The target is ribonuclease VapC from Campylobacterota.

Target sequence: MILLDTNILIQILKGDKITTDKVESLPESIAISSISAMELYYGAFNKKEVRKIEKFISLFEIIHLSREISTKSIKLIQTYAKSHNLDIPDSLIASTAIVNRCKLLTYNVRDFKYIDGIELS

Starting binder sequence: RPEAKKLILKMARRIANSEDGNIDPSLAESDYERFREELPDWTEEEIVELLTRIFGEEEMRKVLQ

Structure prediction before any mutation:
């Protein structure tokens, strides 16, 4: 299973064919984190965009937060926030991938590659 | 469910090209039939649940008549 980062989802929602074809070409099933769903909604400018995002998100399996994910994220922030500027959304996305043993697909490899236990696609 | 990914990404492209996420409701029956044929391991309930999120309950009710 591959977890799609928010930047991958933004490009698919913009109709970027390169990104969409890349995701289709991968052998694994796809999922998104609830954090990425929240980030898409947070970026909406109006109700029309909110409705479009709702339909888009409904296509994907969502991996919801759990006690285990939140516990992992606390440790990632403790370890990496000051050394690598790991922020809270990225810590939760990374923890979602690690806890669920998913590869993470992202265009921002630099933001994640230093995290122990992450597997990038 | 990797076999669903192609169909999901096709739907995602339709949504991306729409103004407000509304997809031509006349596609609901053909998409339902395609999902049933291409996803044999999916239950009817799972397919209906997904497509209802996209097309709405009224449209899917017509398809299932």
């Amino acid at each position: 299973m591959i977890l799609l980062d928010t930047n991958i989802l933004i490009q698919i929602l913009k109709g970027d064919k390169i990104t969409t074809d890349k995701v289709e070409s991968l052998p694994e099933s796809i999922a998104i984190s609830s954090i990425s769903a929240m980030e898409l909604y947070y970026g909406a400018f109006n109700k029309k965009e909110v409705r479009k995002i709702e339909k888009f998100i409904s296509l994907f399996e969502i991996i919801h937060l759990s006690r285990e994910i939140s516990t992992k994220s606390i440790k990632l922030i403790q370890t990496y926030a000051k050394s690598h500027n790991l922020d809270i959304p990225d810590s939760l996305i990374a923890s979602t991938a690690i806890v669920n043993r998913c590869k993470l697909l992202t265009y921002n490899v630099r933001d994640f590659k230093y995290i122990d236990g992450i597997e990038l696609s | 469910r990797p076999e669903a990914k192609k169909l999901i990404l096709k739907m995602a492209r339709r949504i991306a090209n729409s103004e407000d996420g509304n997809i031509d409701p006349s596609l609901a029956e053909s998409d339902y039939e395609r999902f049933r044929e291409e996803l044999p391991d999916w239950t009817e309930e799972e397919i209906v649940e997904l497509l209802t999120r996209i097309f709405g309950e009224e449209e899917m009710r017509k398809v299932l008549q």

All structures and outcomes here are computed predictions, and none has been confirmed by experiment.

## Variant 1

What happens when the binder takes Arg1 to Ile, Lys6 to Glu, Ala12 to Met and Leu50 to Lys?

Predicted affinity decreases sharply, and no reliable complex emerges. Ala12 in helix 1 originally rests on target Phe56, and Leu50 in helix 3 on target Leu59. Added bulk or charge may disturb this hydrophobic patch.

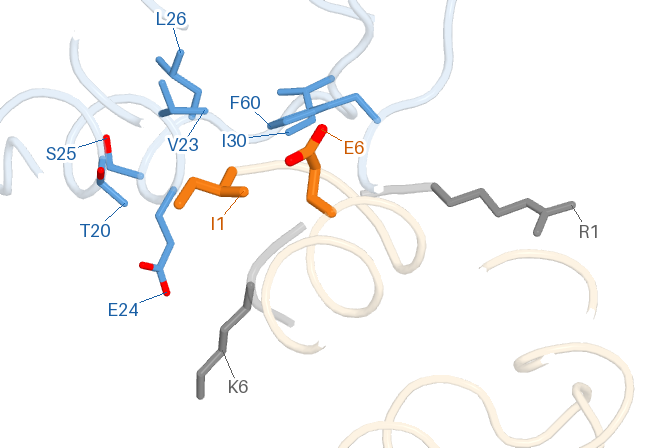
Arg1 to Ile and Lys6 to Glu, overlaid on the earlier pose near target Glu24, with old side chains gray, new ones orange and target residues blue. Dashes in these pictures mark polar contacts in a single prediction; the text follows the consensus of the predictions, so the two can differ.

## Variant 2

How do Leu9 to Asn, Met11 to Gln, Ala16 to Met and Glu19 to Gln fare?

They are predicted to be very harmful, leaving the binder's placement uncertain. In helix 1, Leu9 had covered target Thr20, Val23 and Glu24, and Met11 target Leu59. Polar amides probably replace these greasy side chains poorly, though no substitution is tested alone.

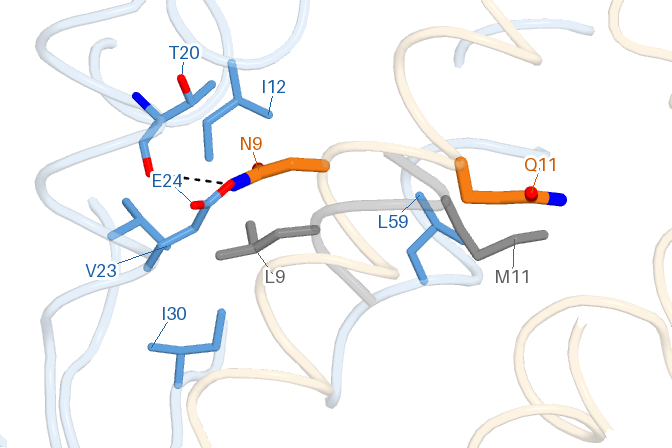
Leu9 to Asn and Met11 to Gln, with target Val23 and Leu59.

## Variant 3

What do Ile8 to Leu and Asn22 to Tyr do?

Predicted affinity holds steady, so the start remains the running best. Ile8 in helix 1 lies against target Leu59 and Phe60, whereas leucine only grazes Leu59. Loop residue Tyr22 finds no lasting partner, but a new backbone hydrogen bond from binder Gly21 to target Lys55 may compensate.

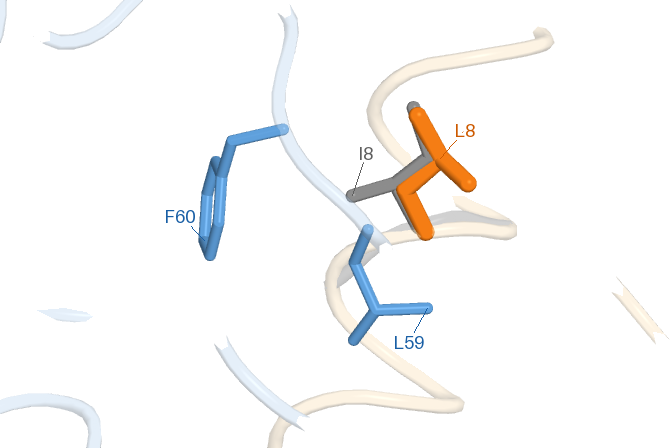
Ile8 to Leu, with target Leu59 and Phe60.

## Variant 4

What follows from Arg13 to Asn, Ile15 to Gln, Leu50 to Tyr and Ile54 to Glu?

The variant is predicted to bind far worse and cannot be placed reliably. Ile15 in helix 1 and Ile54 in helix 3 had converged on target Leu59, so making both polar plausibly strips away its hydrophobic cover.

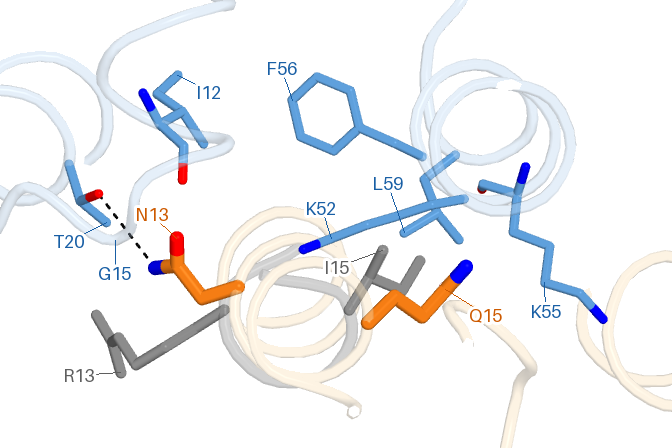
Ile15 to Gln and Arg13 to Asn, with target Thr20, Phe56 and Leu59.

## Variant 5

How does the binder respond to Ala12 to Phe, Ile15 to Ser, Arg53 to Asn and Ile54 to Gln?

It is far inferior by the score, with no trustworthy docking. Serine probably cannot span target Lys55, Phe56 and Leu59 as Ile15 does, and phenylalanine may crowd Ala12's site. Arg53's hydrogen bond to the target Ser58 backbone is also at risk.

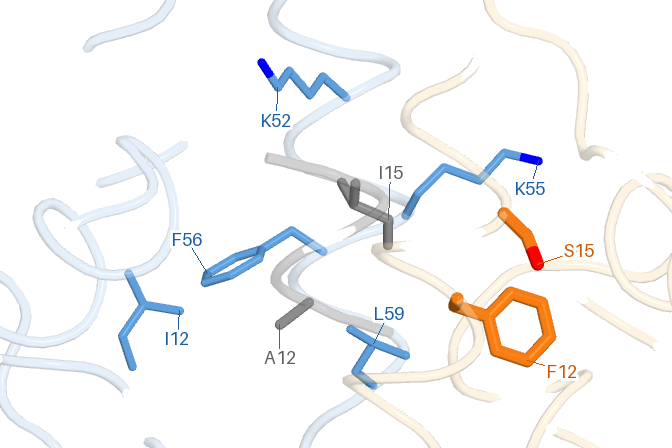
Ala12 to Phe and Ile15 to Ser, overlaid on the earlier pose near target Phe56.

## Variant 6

What comes of Pro2 to Tyr, Ile8 to Val, Ala16 to Trp and Glu19 to Gln?

Together they are predicted to impair binding severely, and the binding mode is unresolved. Ala16 in helix 1 sits against target Leu13, where tryptophan may not fit. Neutral glutamine also cannot keep the salt bridge between loop residue Glu19 and target Lys48.

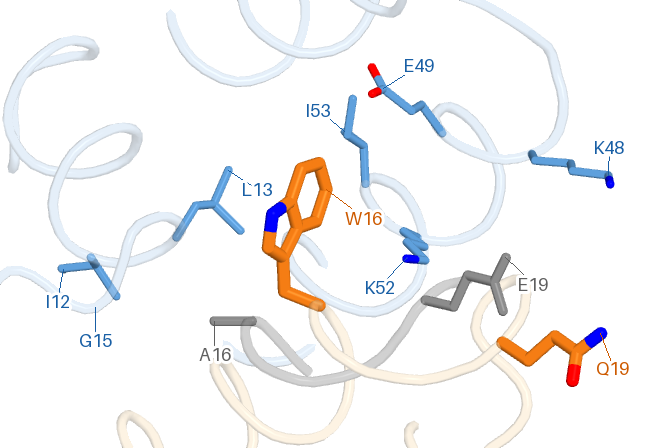
Ala16 to Trp and Glu19 to Gln, with target Leu13 and Lys48.

## Variant 7

How do Lys6 to Pro and Leu9 to Met, both in helix 1, fare?

Predicted affinity increases, and both enter the running best. Flexible, nonpolar Met9 keeps leucine's partners and also reaches target Ile12, while position 6 still only brushes target Glu24. Binder Arg13 gains salt bridges to target Asp21 and Glu24. Either substitution could be responsible.

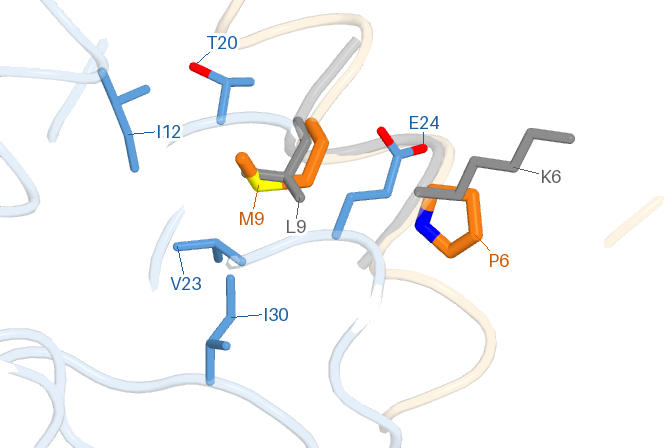
Leu9 to Met and Lys6 to Pro, with target Ile12, Val23 and Glu24.

## Variant 8

What is the effect of Met11 to Leu and Asp20 to Gly?

The pair is predicted to be helpful and is carried forward. Leu11 stays against target Leu59. In the loop, Gly20 gives up aspartate's salt bridge to target Arg51, but neighboring Gly21 gains a backbone hydrogen bond to target Lys55, perhaps through added flexibility. Binder Ile15 now meets target Lys52, while Met9 loses target Ile12.

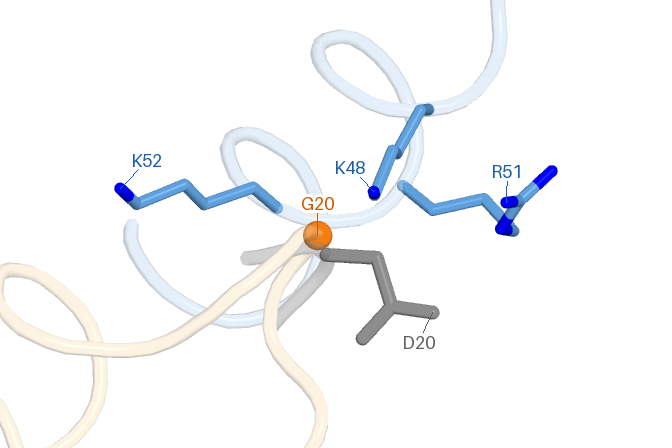
Asp20 to Gly, with target Lys48, Arg51 and Lys52.

## Variant 9

What do Leu50 to Tyr and Ile54 to Leu do in helix 3?

They are predicted to be harmless, but are not kept. Tyr50 retains contact with target Leu59 and hydrogen bonds to its backbone, while Leu54 loses isoleucine's packing against target Lys55 and Leu59. Gain and loss may cancel.

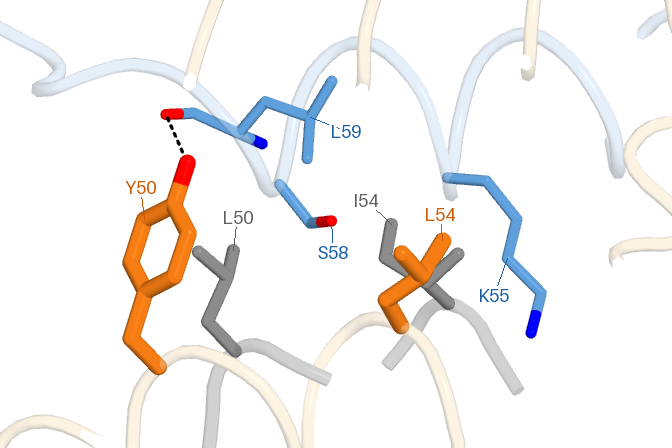
Ile54 to Leu and Leu50 to Tyr, with target Lys55 and Leu59.

## Variant 10

What happens with Lys5 to Gln and Gly20 to Asp?

Predicted binding is about the same, and the running best stands. Lys5 in helix 1 hydrogen bonds to the backbone of target Val23, Leu26 and Glu28; the shorter glutamine keeps only the Leu26 bond. Asp20 regains its salt bridge to target Arg51, possibly offsetting this.

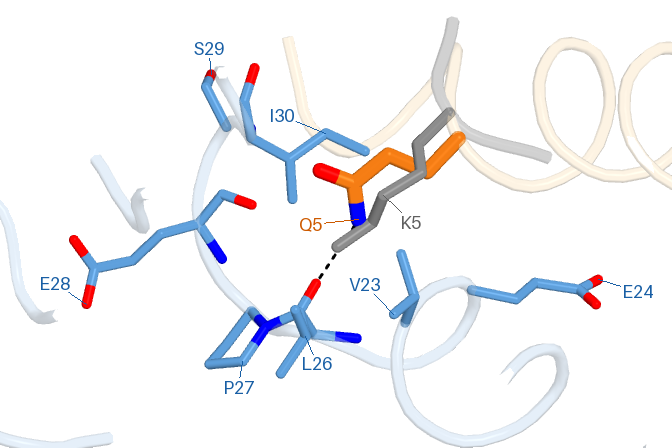
Lys5 to Gln, with target Val23, Leu26 and Glu28.

## Variant 11

How does the binder respond to Arg13 to Leu and Glu19 to Asp?

It is predicted to bind worse. Leu13 touches target Gly15 and Thr20 but forfeits arginine's salt bridges to target Asp21 and Glu24. Since Asp19 still pairs with target Lys48, the lost positive charge is the likelier cause.

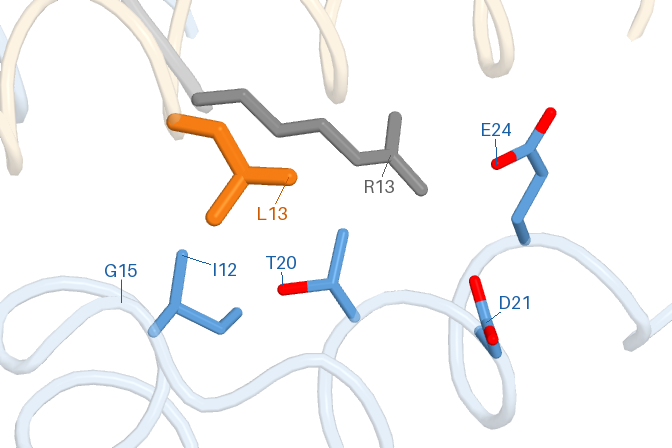
Arg13 to Leu, with target Thr20, Asp21 and Glu24.

## Variant 12

What follows from Met9 to Arg and Leu11 to Val?

Predicted affinity decreases steeply, without a dependable bound structure. Arginine brings charge to where methionine lay on target Val23, and valine, shorter and less suited to helices, may fall short of target Leu59.

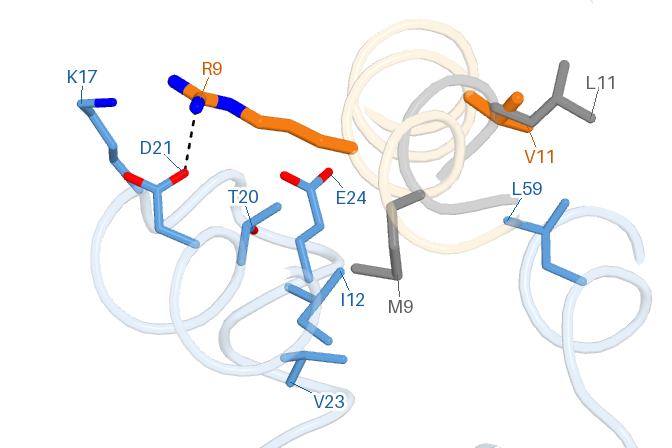
Met9 to Arg and Leu11 to Val, with target Val23 and Leu59.

## Variant 13

What comes of Arg13 to Asn, Ala16 to Glu, Glu19 to Tyr and Ile54 to Leu?

By the score this variant is far inferior, and its orientation is uncertain. It removes the charges that pair with target Asp21, Glu24 and Lys48, and may force a carboxylate against hydrophobic target Leu13.

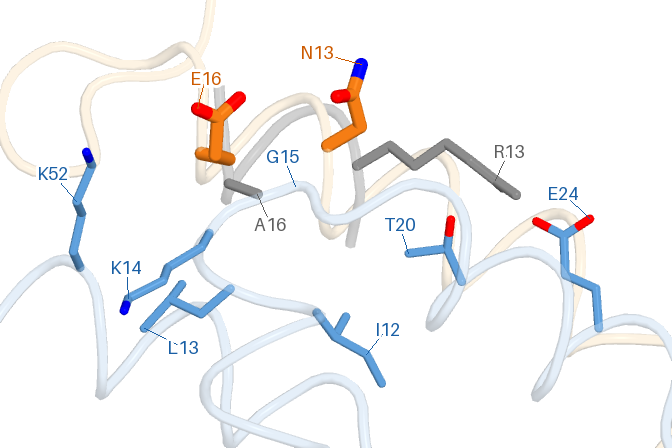
Ala16 to Glu and Arg13 to Asn, with target Leu13 and Glu24.

## Variant 14

What is the effect of Glu29 to Lys, Arg34 to Ala, Leu50 to Phe and Arg53 to Ala?

They are predicted to improve binding, and all join the running best. Phe50 offers target Leu59 a broader nonpolar face, which may help, while Ala53 largely gives up arginine's contact with target Ser58. Binder positions 29 and 34, in helix 2, have no stable target partner before or after. The contacts leave the gain unexplained.

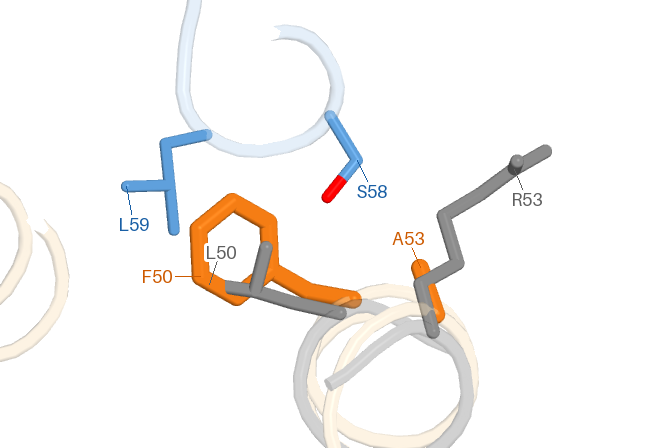
Leu50 to Phe and Arg53 to Ala, with target Ser58 and Leu59.

## Variant 15

How do Lys5 to Val and Ile54 to Val fare?

Predicted affinity is essentially unchanged, and neither is kept. Val5 loses lysine's hydrogen bonds but still leans on target Glu24 and Ile30. Val54 loses isoleucine's packing but retains the backbone hydrogen bond to target Lys55. The lost contacts appear dispensable here.

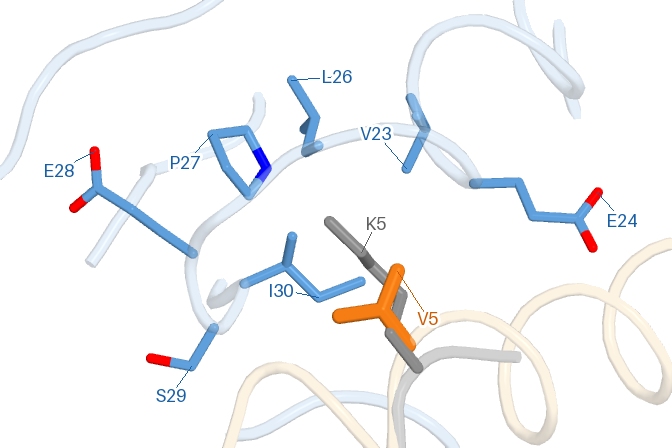
Lys5 to Val, with target Glu24 and Ile30.

## Variant 16

What happens with Met9 to Tyr, Arg13 to Asn, Gly20 to Glu and Ile54 to Gln?

The combination is predicted to be very harmful and yields no convincing complex. Tyrosine may be too bulky for methionine's place on target Val23, and asparagine cannot form Arg13's salt bridges, though the individual effects cannot be separated.

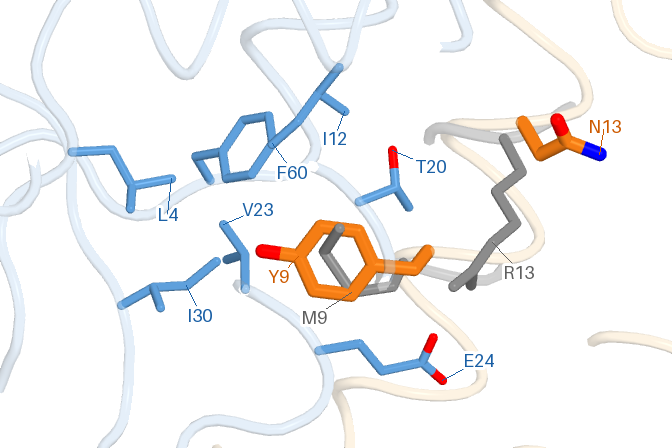
Met9 to Tyr and Arg13 to Asn, with target Thr20, Val23 and Glu24.

## What this target wants

Variant 14 is the overall best, predicted to bind far better than the start. It carries Lys6 to Pro, Leu9 to Met, Met11 to Leu, Asp20 to Gly, Glu29 to Lys, Arg34 to Ala, Leu50 to Phe and Arg53 to Ala.

Final sequence: RPEAKPLIMKLARRIANSEGGNIDPSLAKSDYEAFREELPDWTEEEIVEFLTAIFGEEEMRKVLQ

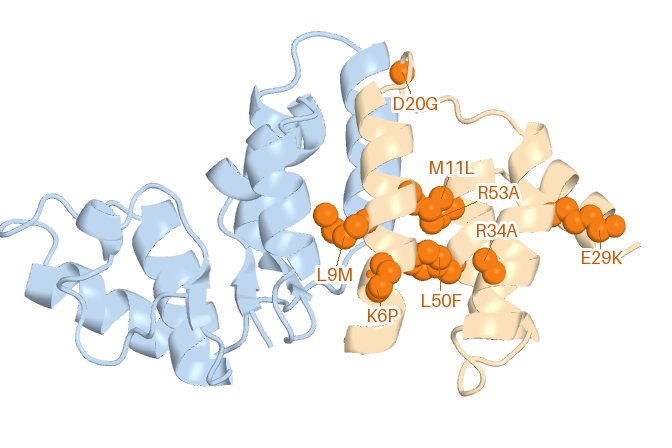
The final complex, with the target pale blue, the binder pale orange and side chains that differ from the start as orange spheres.

The predictions favor nonpolar side chains around target Leu59, supplied by binder Ile8, Leu11, Ile15, Phe50 and Ile54, and a flexible hydrophobic residue such as Met9 against target Val23. They also favor complementary charges: binder Arg13 facing target Asp21 and Glu24, and an acid at binder position 19 facing target Lys48. Backbone hydrogen bonds tie the binder's loop to target Lys52 and Lys55.

Binder positions 5, 8, 50 and 54 tolerate some variation. The predictions disfavor combinations that enlarge Ala12 or Ala16, remove Arg13's charge, or put polar side chains at positions 9, 15 or 54, although each lesson is inferred from substitutions made together.